# A minibinder against a Nitrososphaerota nitroreductase domain

The target is a nitroreductase domain-containing protein from Nitrososphaerota: MDVIDALKRRHMCRHFDPTPVEREKLKRLIYAATRAPSGGNQLVREIILVDEPQSVELLRSVVPSFLANSPAAFVICTDLERAAETMGRQGRDILSLLDAGAAAENIALEAVELGLGVSFVRSSTESAVREALGIPSRYRVDIIVGIGYMAKERPPPLKGQKPIIHHNRFGETWIG

The starting binder has 76 residues in three helices: GEEERRQLAKAIVSDPRYMVRRARELLAAGNKEVLYLLLAINEKVAKEFLAENPGFAREAREILRQVRETRRKANQ

The site on the target combines a helical stretch from Gln54 to Val62, the loop that follows it through Pro64, and a second segment from Ser123 to Ala132. At the start, the binder's helix 1 lays Val13, Tyr18, Met19 and Arg22 across this surface, while its helix 2 presents Val34, Leu37 and Ile41 to the target's Leu58.

Every structure and outcome here is computed, and no affinity has been measured. Each round makes its replacements in the running best and is compared with it.

## Helix 1 and its footing

Round 1 makes Glu25Leu, and the binder is predicted to bind more loosely. The binder's Glu25, on helix 1, has no stable contact with the target, yet the variant cannot be placed reliably. The contacts offer no explanation, and the starting design remains the running best.

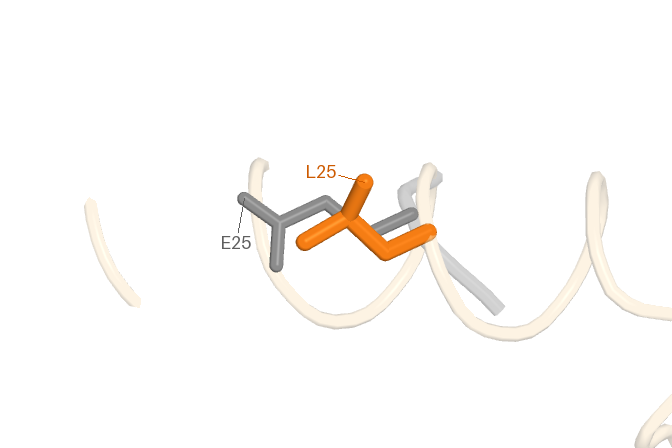
Glu25Leu, with the old side chain gray and the new one orange; target residues, blue in these close-ups, are too distant to appear. Each close-up shows one of several predicted models, with close polar atoms joined by dashes; only those that persist from model to model count as bonds in the text.

Round 2 tries Val13Thr/Tyr18Trp/Leu38Trp, and the predicted effect on binding is unfavorable. The binder's Val13 rests on the target's Ser124 and Thr125. Its Tyr18 lies against the target's Ser61, Val63 and Pro64 and hydrogen-bonds to the Arg60 backbone, and its Leu38, on helix 2, meets the target's Ser61. The bulky tryptophans may crowd the site, but without a trustworthy pose that is a guess. The set is dropped.

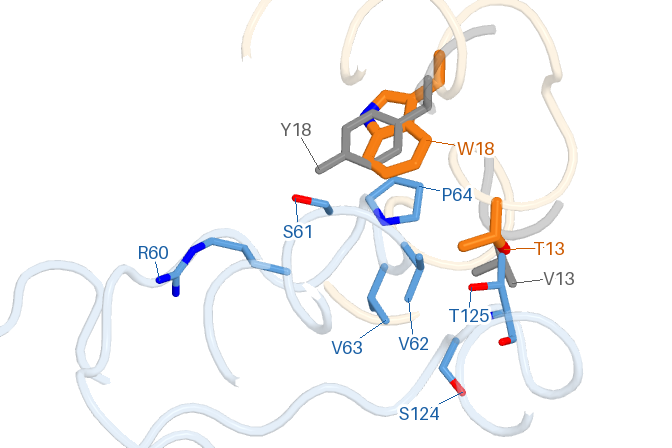
Val13Thr and Tyr18Trp, laid onto the earlier pose, beside the target's Arg60 to Pro64, Ser124 and Thr125.

In round 3, Ile12Pro/Val13Thr/Tyr18Ala has lower predicted affinity than the running best, and again no reliable pose emerges. The binder's Ile12 only grazes the target's Pro64, but proline tends to break helices, and alanine gives up the whole Tyr18 ring. Either could matter, as could the threonine shared with round 2. None is kept.

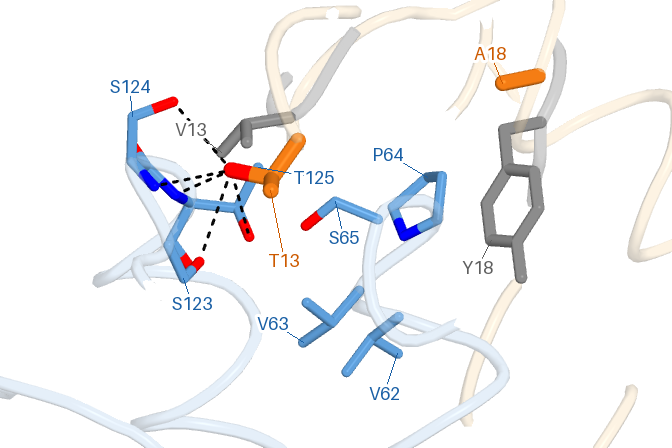
Val13Thr and Tyr18Ala near the target's Val62 to Ser65 and Ser123 to Thr125.

## Along helices 2 and 3

With Thr70Ile in place in round 4, the binder is predicted to bind far more tightly, and this becomes the running best. Neither side chain at this helix 3 position holds a contact with the target. Elsewhere, the binder's Asp15 now nestles against and hydrogen-bonds to the target's Thr125, and its Met19 reaches the target's Ala128. Its Arg71 loses a hydrogen bond to the target's Glu131 backbone, and its Glu33 stops packing against the target's Gln54. Isoleucine may firm up the binder's own fold and so shift how it sits.

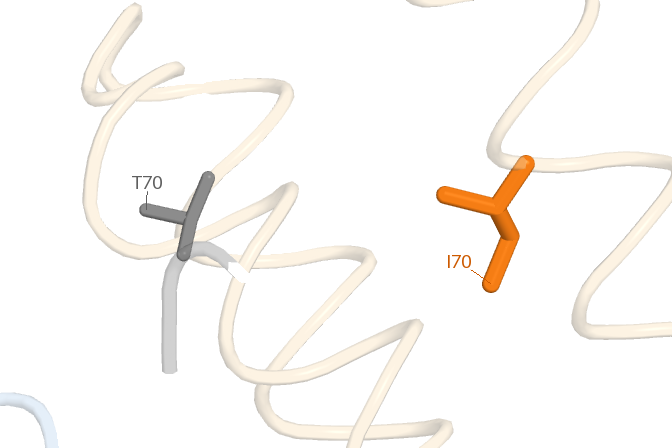
Thr70Ile, with the old binder laid onto the new pose and no target residue close enough to draw.

Round 5 tests Lys32Tyr, whose predicted effect is neutral. Neither lysine nor tyrosine engages the target from this spot on helix 2. A close approach of like charges, between the binder's Arg22 and the target's Arg60, disappears without evident benefit. Lys32 stays.

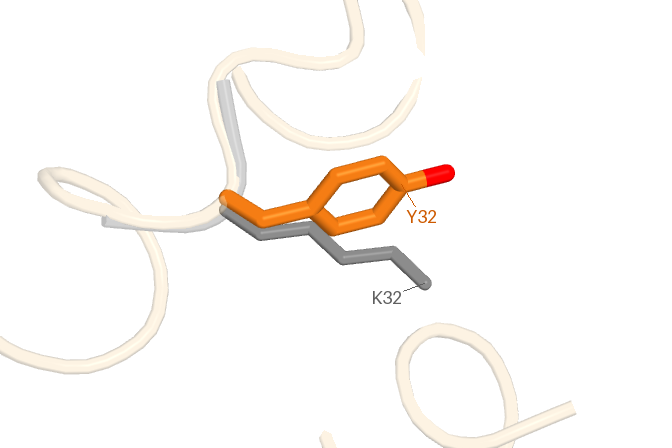
Lys32Tyr, with no target residue in drawing range.

In round 6, Glu43Asn has far lower predicted affinity and is discarded. The binder's Glu43 has no lasting target contact, yet the variant loses any dependable pose. Asparagine suits helices less well than glutamate and lacks its charge, so the damage may lie within the binder, around helix 2.

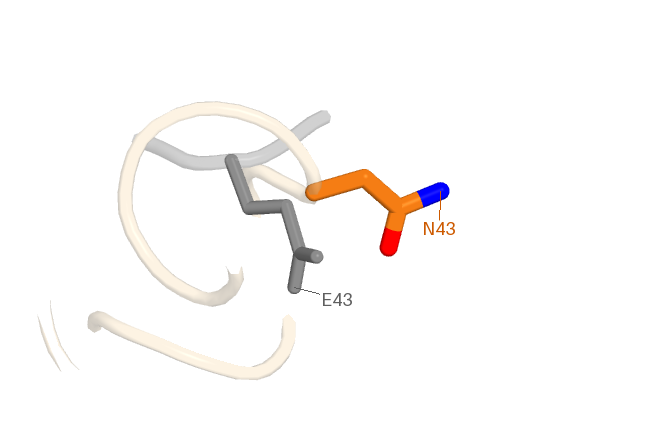
Glu43Asn, with no target residue near enough to show.

With Arg61Asn in round 7, the binder is expected to bind as before. The binder's position 61, on helix 3, stays clear of the target in both forms, and here asparagine is tolerated. The running best is unchanged.

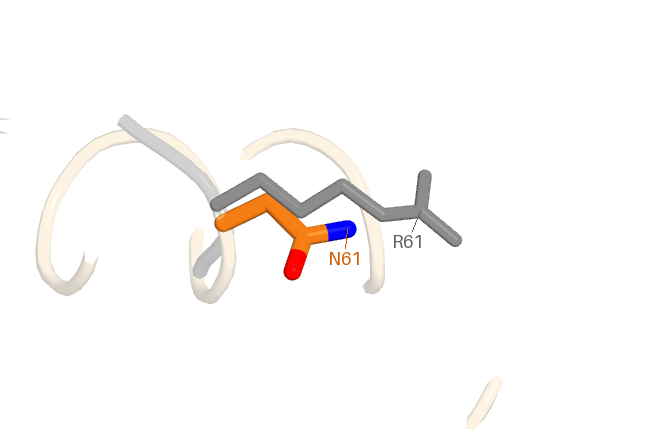
Arg61Asn, with no target residue close enough to draw.

Round 8 brings Leu37Lys/Ala46Val/Asn75Asp, with a favorable predicted effect, and all three are carried forward. Only the binder's position 37 engages the target, where lysine leans on Leu58 just as leucine does. Lysine's long hydrocarbon stem can cover a nonpolar surface while its charged tip stays in water. Since the replacements arrive together and the contacts are unchanged, none can claim the gain.

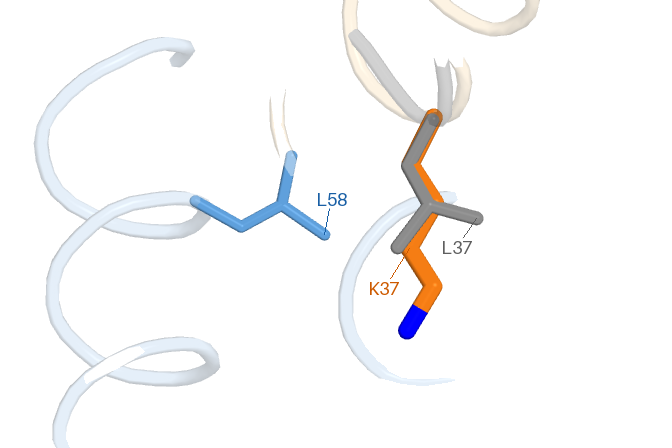
Leu37Lys beside the target's Leu58.

## Facing the target's Pro64 and Thr125 loops

In round 9, Tyr18Phe has predicted affinity similar to the running best. The binder's ring still lies against the target's Ser61, Val63 and Pro64, but without the hydroxyl the hydrogen bond to the Arg60 backbone is gone. This suggests that the ring matters more than the bond. Tyr18 is retained.

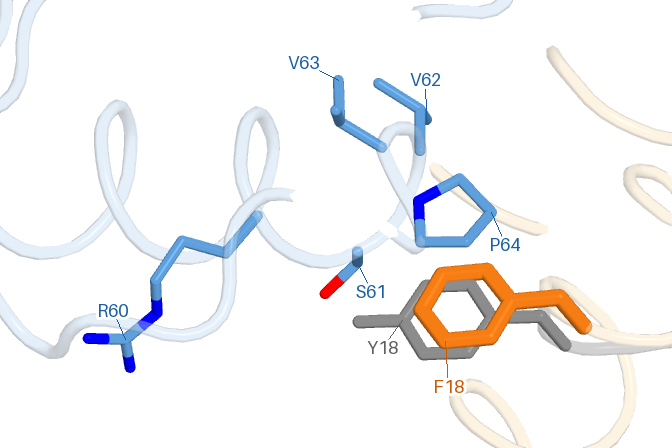
Tyr18Phe against the target's Arg60 to Pro64.

With Pro16Phe in round 10, the binder is predicted to bind more tightly, giving a new running best. The binder's Pro16 has no regular target contact, and phenylalanine only brushes the target's Thr125. On helix 2, the binder's Val45 gains contact with the target's Ser127, while its Ile41 leaves the target's Val62. So light a touch from the ring suggests an indirect benefit, perhaps from reshaping helix 1 once proline is gone.

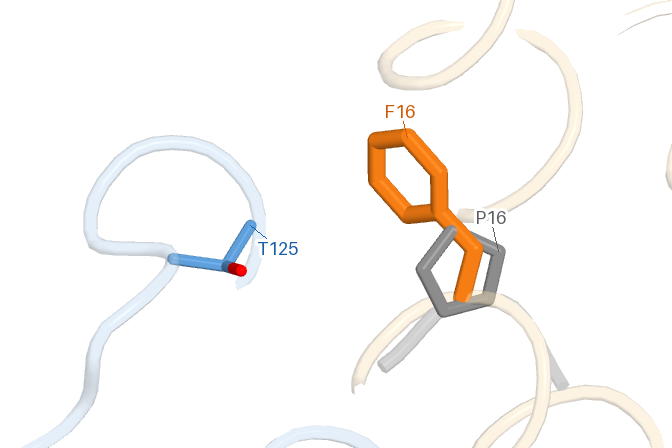
Pro16Phe near the target's Thr125.

Round 11 tries Ala9Gly, and the predicted effect is neutral. Glycine usually loosens a helix, but this early position in the binder's helix 1 stays off the target and appears to tolerate it. Ala9 remains.

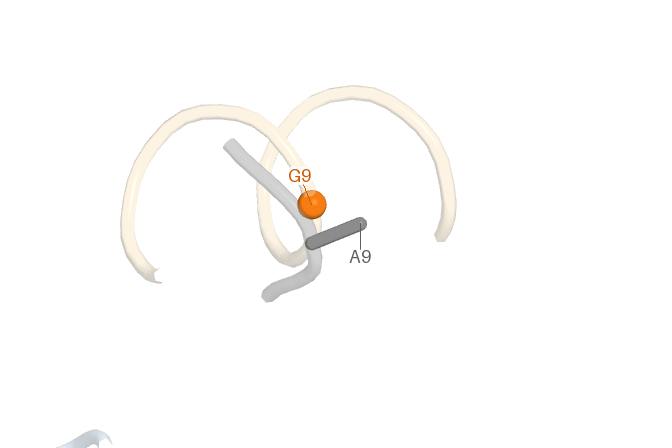
Ala9Gly, with no target residue in drawing range.

In round 12, Ile12Gly/Met19Phe/Leu38Phe has far lower predicted affinity and is set aside. Glycine removes the binder's faint touch on the target's Ser124 and Thr125. Phe19 adds the target's Pro64 and Thr125 to methionine's partners, Val62 and Ala128, and Phe38 spreads from the target's Ser61 onto Leu58 and Val62. Meanwhile, the binder's Asp15 loses the target's Pro64 and its bond to the Thr125 backbone, and its Tyr18 loses the bond to the target's Arg60. The rings may wedge helix 1 out of position, though glycine could also weaken it. Touching more of the target does not guarantee a better fit.

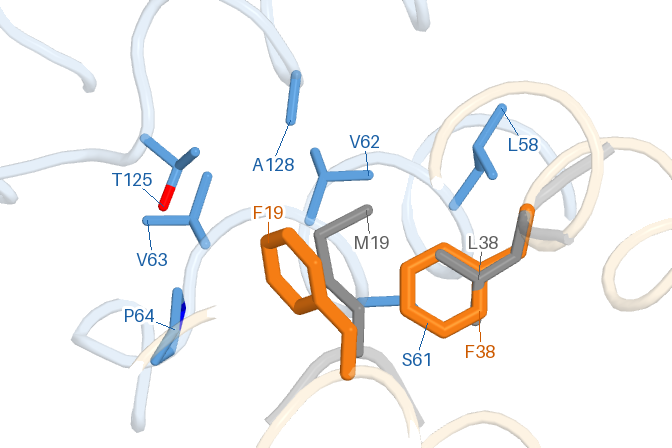
Met19Phe and Leu38Phe among the target's Leu58, Ser61 to Pro64, Thr125 and Ala128.

With Ile12Leu in round 13, the binder is predicted to bind as before. Leucine settles against the target's Thr125, which isoleucine only skims, and the binder's Ile41 regains the target's Val62. However, the binder's Asp15 loses its bond to the target's Thr125 backbone. These changes may cancel, and Ile12 stays.

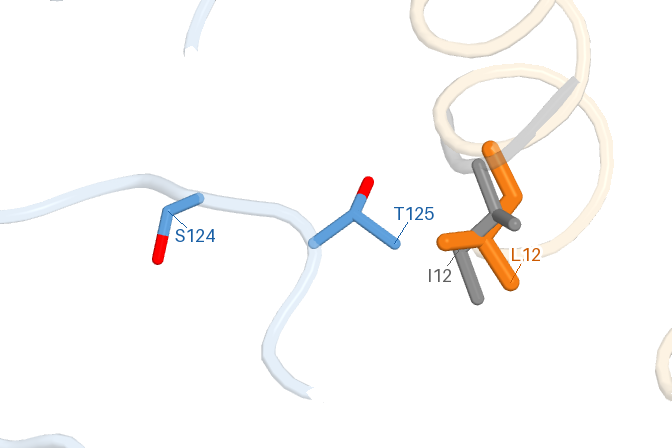
Ile12Leu next to the target's Ser124 and Thr125.

## Across the target's Gln54 to Val62 helix

Round 14 makes Val34Ala, with an unfavorable predicted effect. The binder's Val34 fits against the target's Gln54, Glu57 and Leu58, and alanine holds none of them. Neighboring contacts also go: the binder's Leu26, Asn31 and Lys37 part from the target's Glu57, Gln54 and Leu58, respectively. Valine's branched side chain seems to seat this whole end of the interface, and it is kept.

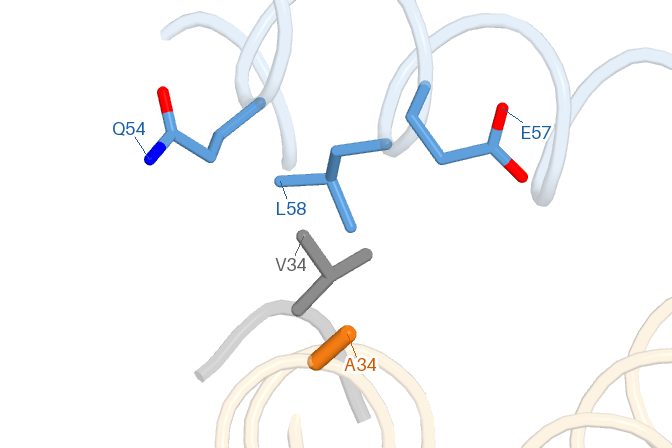
Val34Ala facing the target's Gln54, Glu57 and Leu58.

In round 15, Asp15Pro/Met19Glu/Leu26Ile has far lower predicted affinity and is rejected. Proline cannot reproduce the hydrogen bonds from the binder's Asp15 to the target's Thr125. Glutamate brings a charge to the target's nonpolar Val62 and Ala128, and only skims the surface that methionine covers. Isoleucine likewise grazes the target's Glu57, where leucine makes firm contact. Each is a plausible cost, but their shares cannot be separated.

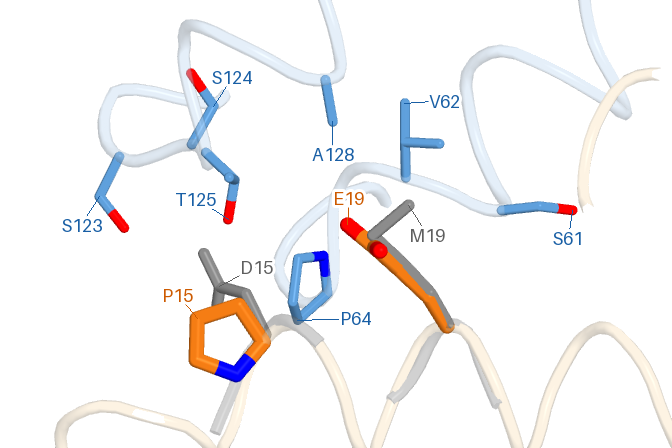
Asp15Pro and Met19Glu near the target's Ser61, Val62, Pro64, Ser123 to Thr125 and Ala128.

## Around the rim

With Glu25Leu/Val46Ala/Arg61Asn in round 16, the binder is expected to bind as before, so the running best stands. None of these binder positions engages the target, although its Ile41 again reaches the target's Val62. Glu25Leu is tolerated here, unlike in round 1, so its effect seems to depend on the surrounding sequence. Returning to Ala46 also hints that valine is not essential to the gain in round 8.

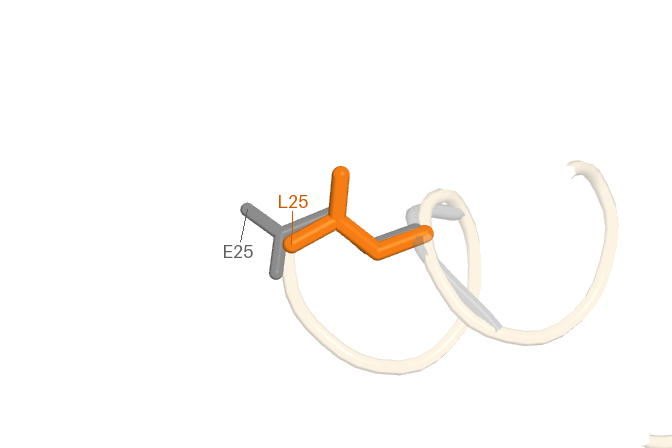
Glu25Leu, with no target residue near enough to show.

Round 17 revisits Tyr18Phe, now alongside Phe16, and the predicted effect is neutral. Once more the binder's ring keeps the target's Ser61, Val63 and Pro64 while giving up the bond to the Arg60 backbone. Tyrosine stays, though its hydroxyl again looks dispensable.

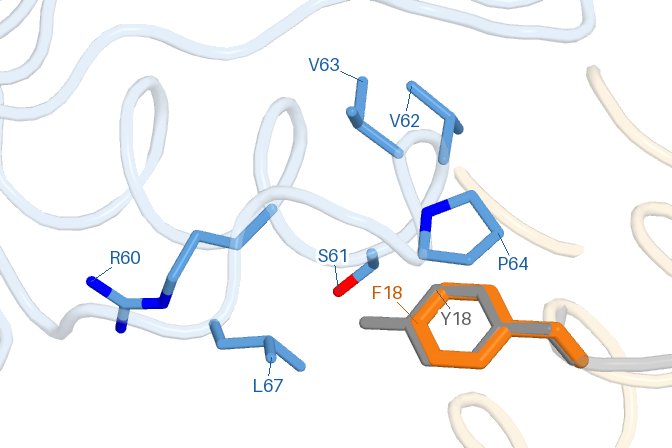
Tyr18Phe beside the target's Arg60 to Pro64 and Leu67.

In round 18, Leu8Ile/Ala11Leu/Ile12Leu has similar predicted affinity and is not carried forward. The binder's positions 8 and 11 lose their glancing contact with the target's Ser124, while Leu12 rests on the target's Thr125. Shuffling nonpolar side chains at this edge of helix 1 appears to matter little.

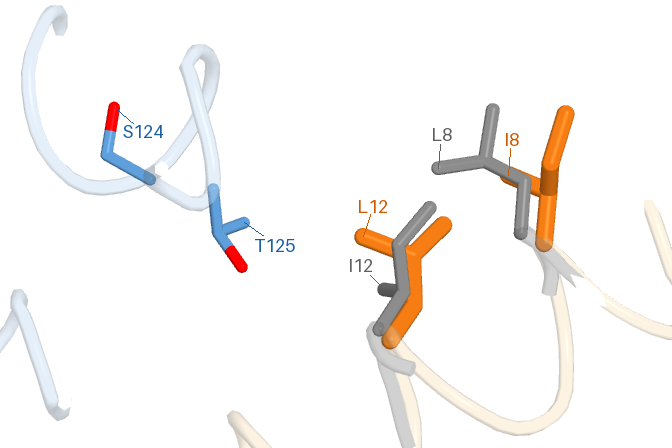
Ile12Leu and Leu8Ile near the target's Ser124 and Thr125.

## The interface as a whole

The best design overall comes from round 10 and carries Pro16Phe/Leu37Lys/Ala46Val/Thr70Ile/Asn75Asp: GEEERRQLAKAIVSDFRYMVRRARELLAAGNKEVLYKLLAINEKVVKEFLAENPGFAREAREILRQVREIRRKADQ

It is predicted to bind far more tightly than the starting design, and its interface is modelled with confidence.

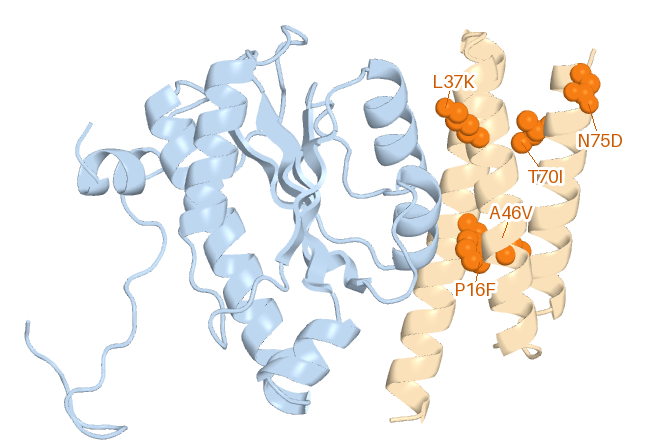
The final complex, with the target pale blue, the binder pale orange, and side chains that differ from the start as orange spheres.

The predictions favor a nonpolar center of well-matched side chains. The binder's Val34 covers the target's Gln54, Glu57 and Leu58, and position 18 sets an aromatic ring, tyrosine or phenylalanine, against the target's Ser61, Val63 and Pro64. The binder's Met19 spans the target's Val62 and Ala128, with Leu38 on the target's Ser61 and Leu26 on its Glu57. The binder's Lys37 and Ile41 flank the target's Leu58, and Ile41 and Val45 meet the target's Ala128.

Polar partners surround this center. The binder's Asp15 hydrogen-bonds to the target's Thr125, its Asn31 and Glu33 bond to the target's Gln54, and its Arg22 and Lys44 form salt bridges with the target's Glu57 and Glu131. Most of these are untested individually.

The predictions also favor Ile70, Glu43 and Phe16, despite little or no direct contact. They argue against shrinking Val34 to alanine or replacing Glu43 with asparagine. Less certainly, since the evidence comes from combined replacements, they discourage large rings at 19 and 38, a charge at 19, and proline at 12 or 15.